Client: What is the target, and where does the binder sit?

Consultant: It is a Helicobacter protein containing a pyridoxamine 5'-phosphate oxidase N-terminal domain. A 67-residue minibinder lays a loop and a helix across a site made of loops, strands and helices.

Client: Here is the target sequence: MEKLQEIMSFLESNRIQIFSTSVDNKPVSRPIGSAALCNGRIWYCMNNDKPMFKQLQDNPNVCICVCGSDFSWIRIYARVVFSDDKLIKNMYMQRPNSSFKSVDDPRFSVFYLSEIRAEIHIKGETKVIEID

And the starting binder: GVEENDGGVSPYEIGIHMLEQRIRYLNRVKKELKEKGKSSKKVEKLIKEAKKAKKKVEKEMKEAQKQ

Consultant: Every structure and outcome here is computed, with no measured affinity behind it. Each trial modifies the baseline, the best design so far.

Client: Tell me plainly whether N5G/H17Y helps or harms binding.

Consultant: It is predicted to help, and becomes the baseline. On the binder's first helix, Tyr17 keeps histidine's contacts with target Asn14 and Ile16 and adds Arg15, plausibly through its larger ring. Gly5, in the loop, only grazes the target, and binder Val9 loses target Ile16. Neither substitution can take sole credit.

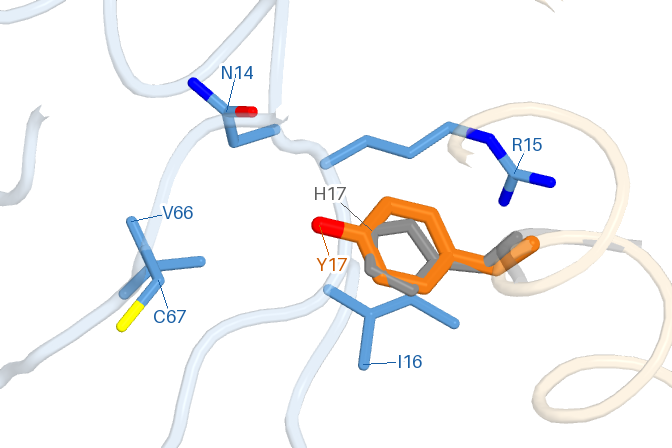
H17Y near target Asn14, Arg15 and Ile16, with the old side chain gray, the new one orange and target residues blue. Here and below, any dashes link polar atoms that lie close in one sampled model; the text goes by what most predictions agree on, which may be fewer bonds.

Client: What does E4V/D6S/G7Q/E13K do to affinity?

Consultant: It sharply reduces predicted affinity, leaving no reliable pose. In the baseline, loop residue Asp6 forms a salt bridge with target Arg30, hydrogen-bonds to the Met52 backbone and rests against Pro51. Serine lacks that charge, though the other substitutions may contribute.

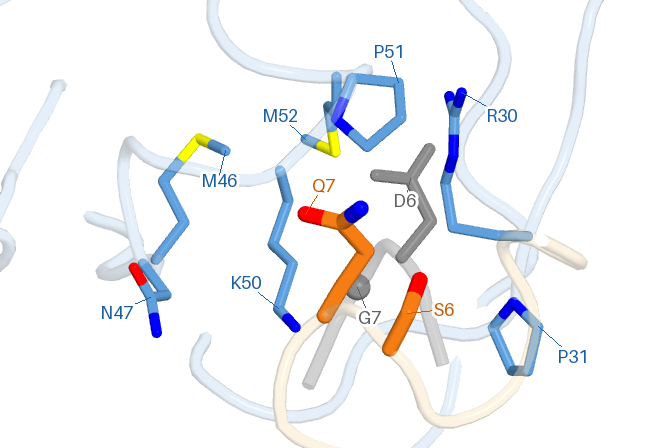
D6S and G7Q near target Arg30, Pro31 and Met52.

Client: Which binds more tightly, I14Y/Y17S or the baseline?

Consultant: The baseline, by a wide predicted margin; the variant cannot be placed with confidence. Ser17 gives up the ring covering target Asn14, Arg15 and Ile16, while Tyr14 may crowd target Ile16 and Pro31, which isoleucine only brushes.

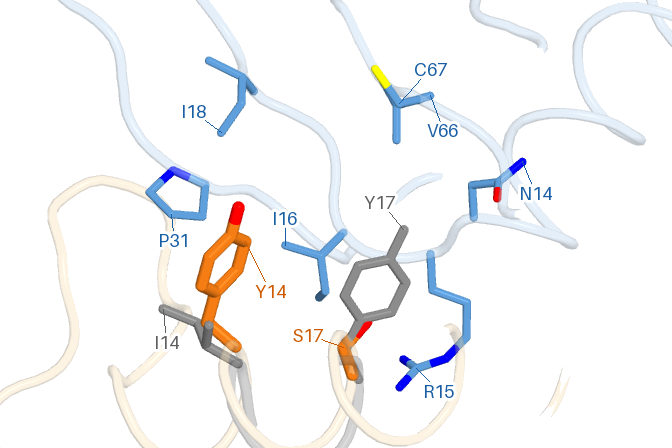
Y17S and I14Y near target Asn14, Arg15, Ile16 and Pro31.

Client: Could you tell me whether D6S/Q21R improves affinity?

Consultant: No, predicted affinity drops steeply, with no dependable pose. Asp6's charge is gone again, and a long, positive arginine replaces the glutamine that hydrogen-bonds to target Asn14. Either could be responsible.

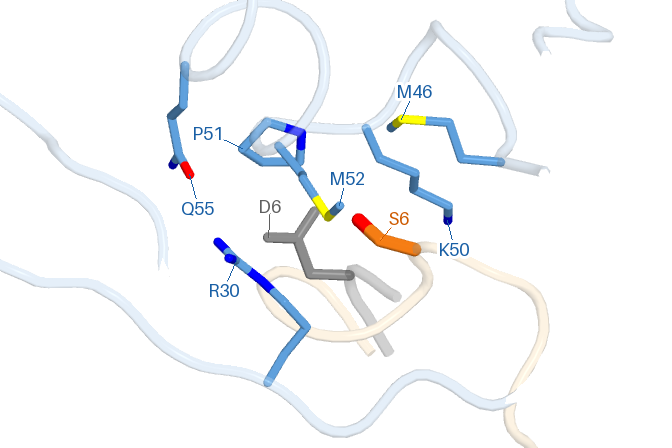
D6S near target Arg30, Pro51 and Met52.

Client: Does E4K/R24K help or harm?

Consultant: It helps in the prediction, and is carried forward. Lys4 keeps the loop's backbone hydrogen bond to target Lys50 and adds a hydrogen bond to Ser99, perhaps through its longer reach. Lys24 packs less against target Ser13 than arginine does, but still bonds to its backbone.

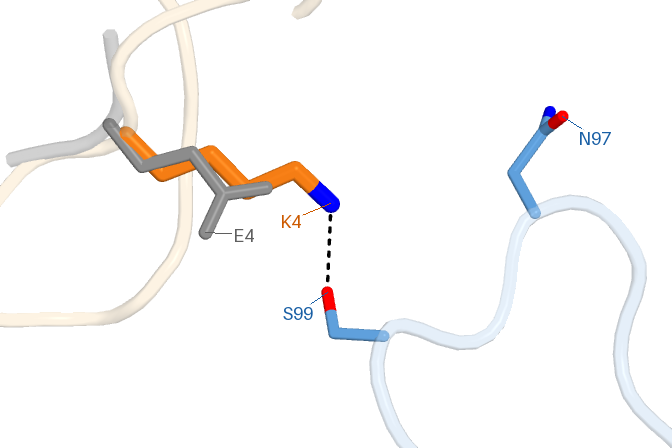
E4K near target Asn97 and Ser99.

Client: What does R28I/K62E do to affinity?

Consultant: It leaves predicted affinity about level, so the baseline stays. Ile28 still leans on target Asp70 but loses arginine's hydrogen bond to the Ser69 backbone. Binder Gln21 gains bonds to Ser69, possibly compensating. Position 62 makes no lasting contact either way.

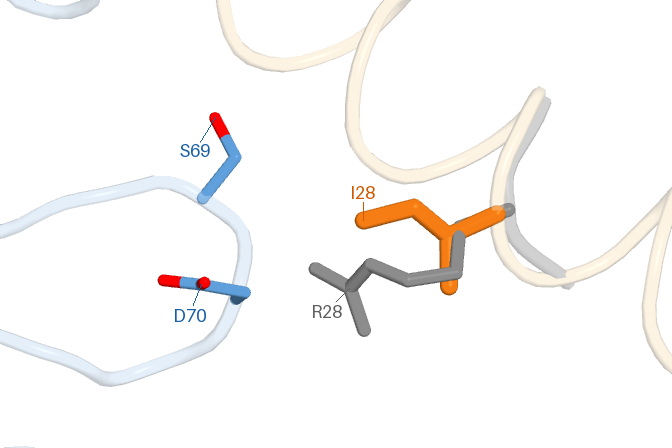
R28I near target Ser69 and Asp70.

Client: Compare E13D/G37A with the baseline: which binds better?

Consultant: The baseline is predicted to, by far, and the variant has no trustworthy pose. The contacts don't explain it: binder Glu13 merely skims target Ile16, and Gly37 sits in a loop without steady target contact.

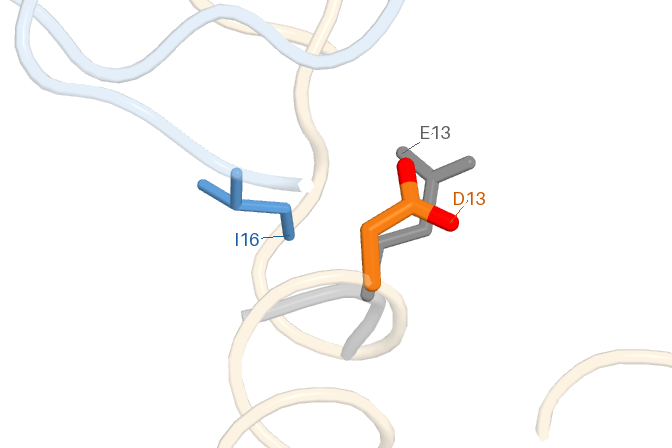
E13D near target Ile16.

Client: Does E3N/D6N/I16V/E20T improve affinity?

Consultant: No, computed affinity falls heavily and the pose becomes uncertain. Binder positions 3 and 16 offer little contact, but Asp6 and Glu20 pair with target Arg30 and Arg15. Neutralizing both is the likeliest cause.

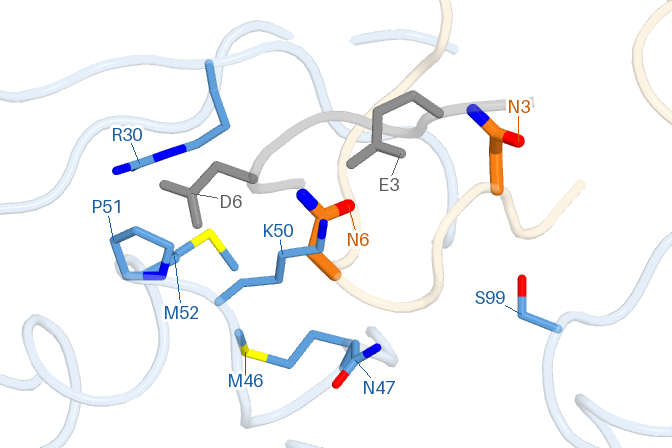
D6N and E3N, overlaid on the earlier design's pose, near target Arg30, Lys50 and Met52.

Client: Is P11R/R28I/L46E/M61F a help or a harm?

Consultant: A predicted help, and this is the new baseline. Phe61, on the second helix, lies against target Asn97, where methionine has no steady contact. Ile28 again keeps target Asp70 and loses the Ser69 bond. Arg11 and Glu46 don't engage the target. The aromatic contact is a plausible reason, but no variant isolates it.

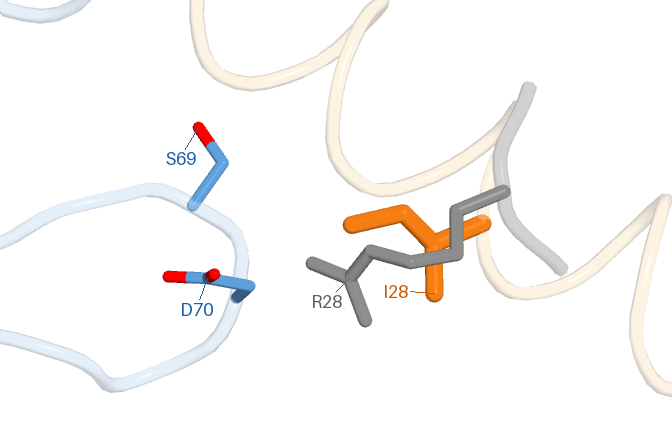
R28I near target Ser69 and Asp70.

Client: How does E20D/Q21L affect affinity?

Consultant: It reduces modelled affinity. Asp20 preserves the salt bridge to target Arg15, but Leu21 cannot hydrogen-bond and only grazes target Asn14 and Ser69. That suggests the lost amide matters, although the shorter acid could also cost something.

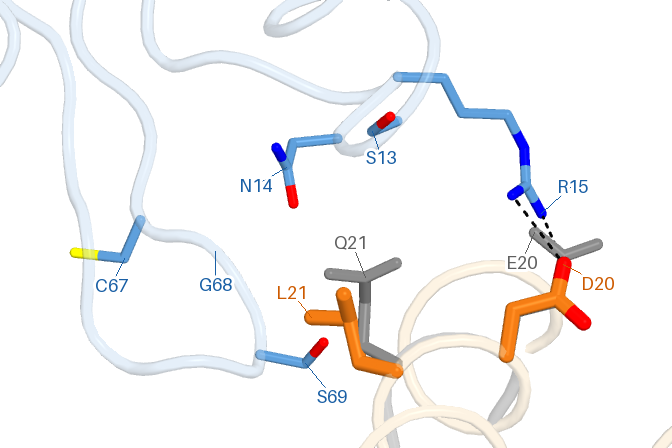
Q21L and E20D near target Asn14, Arg15 and Ser69.

Client: Which holds on more tightly, E13F/Q65L or the baseline?

Consultant: The baseline is expected to. Phe13 gains packing against target Arg15, Ile16 and Gly33, while Leu65, on the second helix, trades a hydrogen bond to target Asn97 for packing alone. Extra nonpolar contact apparently fails to repay the polar groups given up.

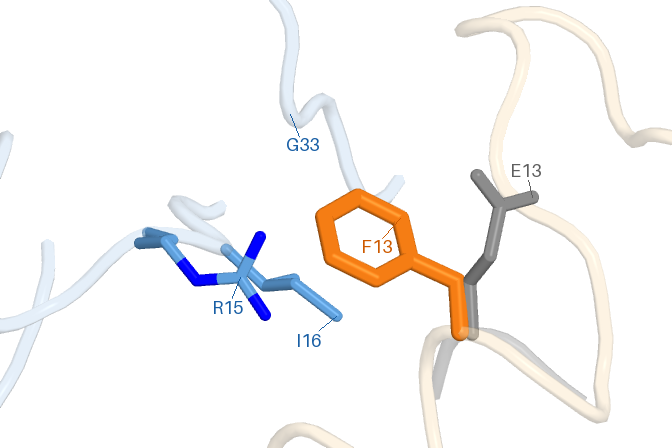
E13F near target Arg15, Ile16 and Gly33.

Client: Would G5P/E13R/I14E/E20Q improve affinity?

Consultant: No, predicted affinity drops greatly, and no convincing pose remains. Gln20 lacks the charge that pairs with target Arg15, and Arg13 may repel that same residue. Glu14 puts a charge near nonpolar target Ile16 and Pro31, and Pro5 restricts the loop. Their effects can't be separated.

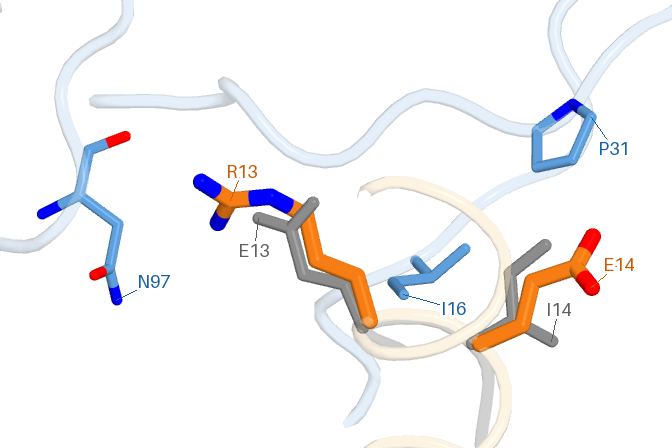
I14E and E13R, overlaid on the earlier design's pose, near target Ile16, Pro31 and Asn97.

Client: Plainly, does Y17H/K24R help or harm?

Consultant: It harms predicted binding. Both positions revert to their starting residues: His17 loses target Arg15, and Arg24 touches target Ser13 without lysine's hydrogen bond. Binder Val9 regains target Ile16 and binder Gln21 bonds to the Ser13 backbone, seemingly without making up the difference.

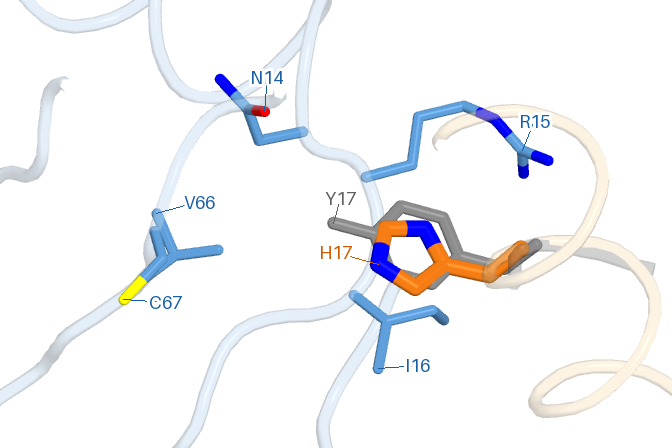
Y17H near target Asn14, Arg15 and Ile16.

Client: What happens to affinity with D6F/G7I/Q21N/K24N?

Consultant: The prediction is a large reduction, with no settled pose. Phe6 cannot form the salt bridge, and Ile7 adds bulk where glycine passes target Arg30 through Gly33. The asparagines may be too short to reach target Asn14 and Ser13.

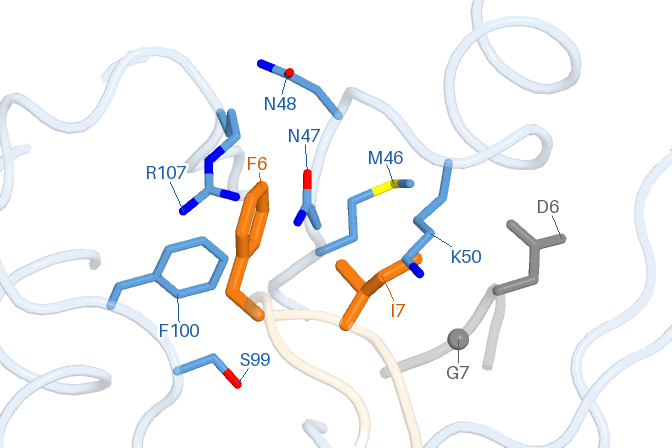
D6F and G7I, overlaid on the earlier design's pose, near target Asn47, Lys50 and Ser99.

Client: Between D6N/E13K and the baseline, which binds more tightly?

Consultant: The baseline, by a large computed margin; the variant's placement is unreliable. Asparagine keeps Asp6's shape without its charge, pointing again to the bridge with target Arg30. However, Lys13 also brings positive charge near target Arg15.

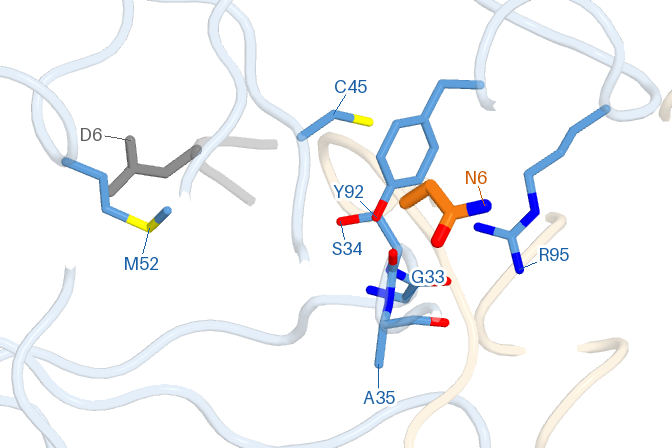
D6N, overlaid on the earlier design's pose, near target Gly33, Met52 and Arg95.

Client: Does affinity improve with G5A/E20L?

Consultant: No, it is predicted to drop. Ala5 gains contact with target Pro31, but binder Lys4 loses its backbone bond to target Lys50. Leu20 gives up the Arg15 salt bridge and makes no steady contact in return. Both losses probably count.

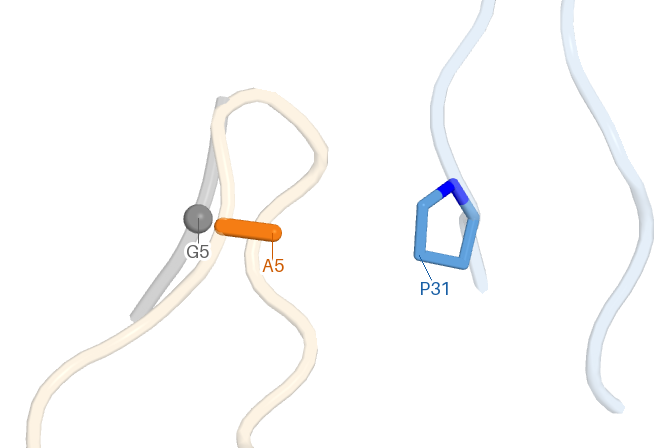
G5A near target Pro31.

Client: Tell me whether V9I/Y17E/Q21S/I28Y helps or harms.

Consultant: It harms predicted binding severely. Ile9 adds target Ile16, and Glu17 gains a salt bridge and hydrogen bond to target Arg15. Yet both Glu17 and Ser21 lose their hold on target Asn14, and Tyr28 leaves target Asp70. Gains around Arg15 apparently cannot offset losses further along the helix.

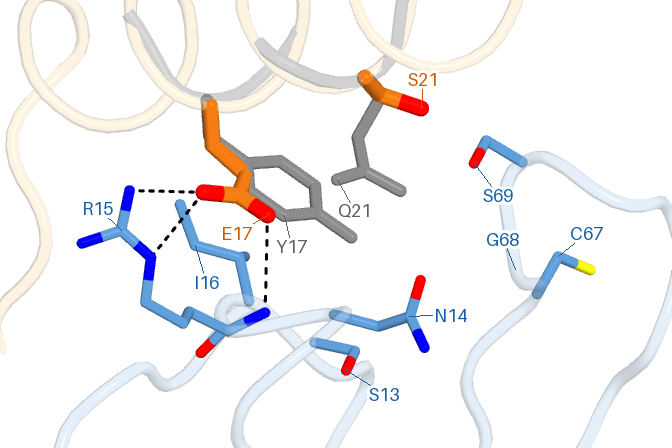
Y17E and Q21S near target Asn14, Arg15 and Ser69.

Client: Which design is best overall?

Consultant: The one carrying N5G/H17Y, E4K/R24K and P11R/R28I/L46E/M61F. It is predicted to bind far better than the start, with a confidently modelled interface.

Its sequence is: GVEKGDGGVSRYEIGIYMLEQRIKYLNIVKKELKEKGKSSKKVEKEIKEAKKAKKKVEKEFKEAQKQ

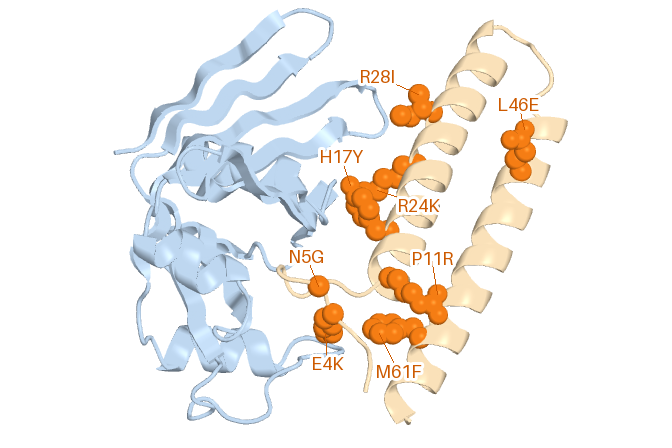
The final complex, with the target pale blue, the binder pale orange and side chains that differ from the start as orange spheres.

Client: So what does this target want from a binder?

Consultant: The predictions favor acids facing its arginines: binder Asp6 at target Arg30 and the Met52 backbone, and binder Glu20 at target Arg15. Along the first helix they favor a large aromatic at 17, over target Asn14 to Ile16, and hydrogen-bonding Gln21 and Lys24, reaching target Asn14 and Ser13. Binder Tyr25 and Ile28 rest on target Phe71 and Asp70, and binder Val9 on target Ile32. At the edges, the favored design has Lys4 bonding to target Lys50 and Ser99, and Phe61 and Gln65 meeting target Asn97.

They disfavor neutralizing either acid, shrinking position 17, replacing Glu13 or Gln21, enlarging the loop glycines, and trading hydrogen bonds for nonpolar contact. Since substitutions always come in groups, each preference is an inference. The most consistent concerns Asp6: every variant lacking it loses a reliable predicted pose.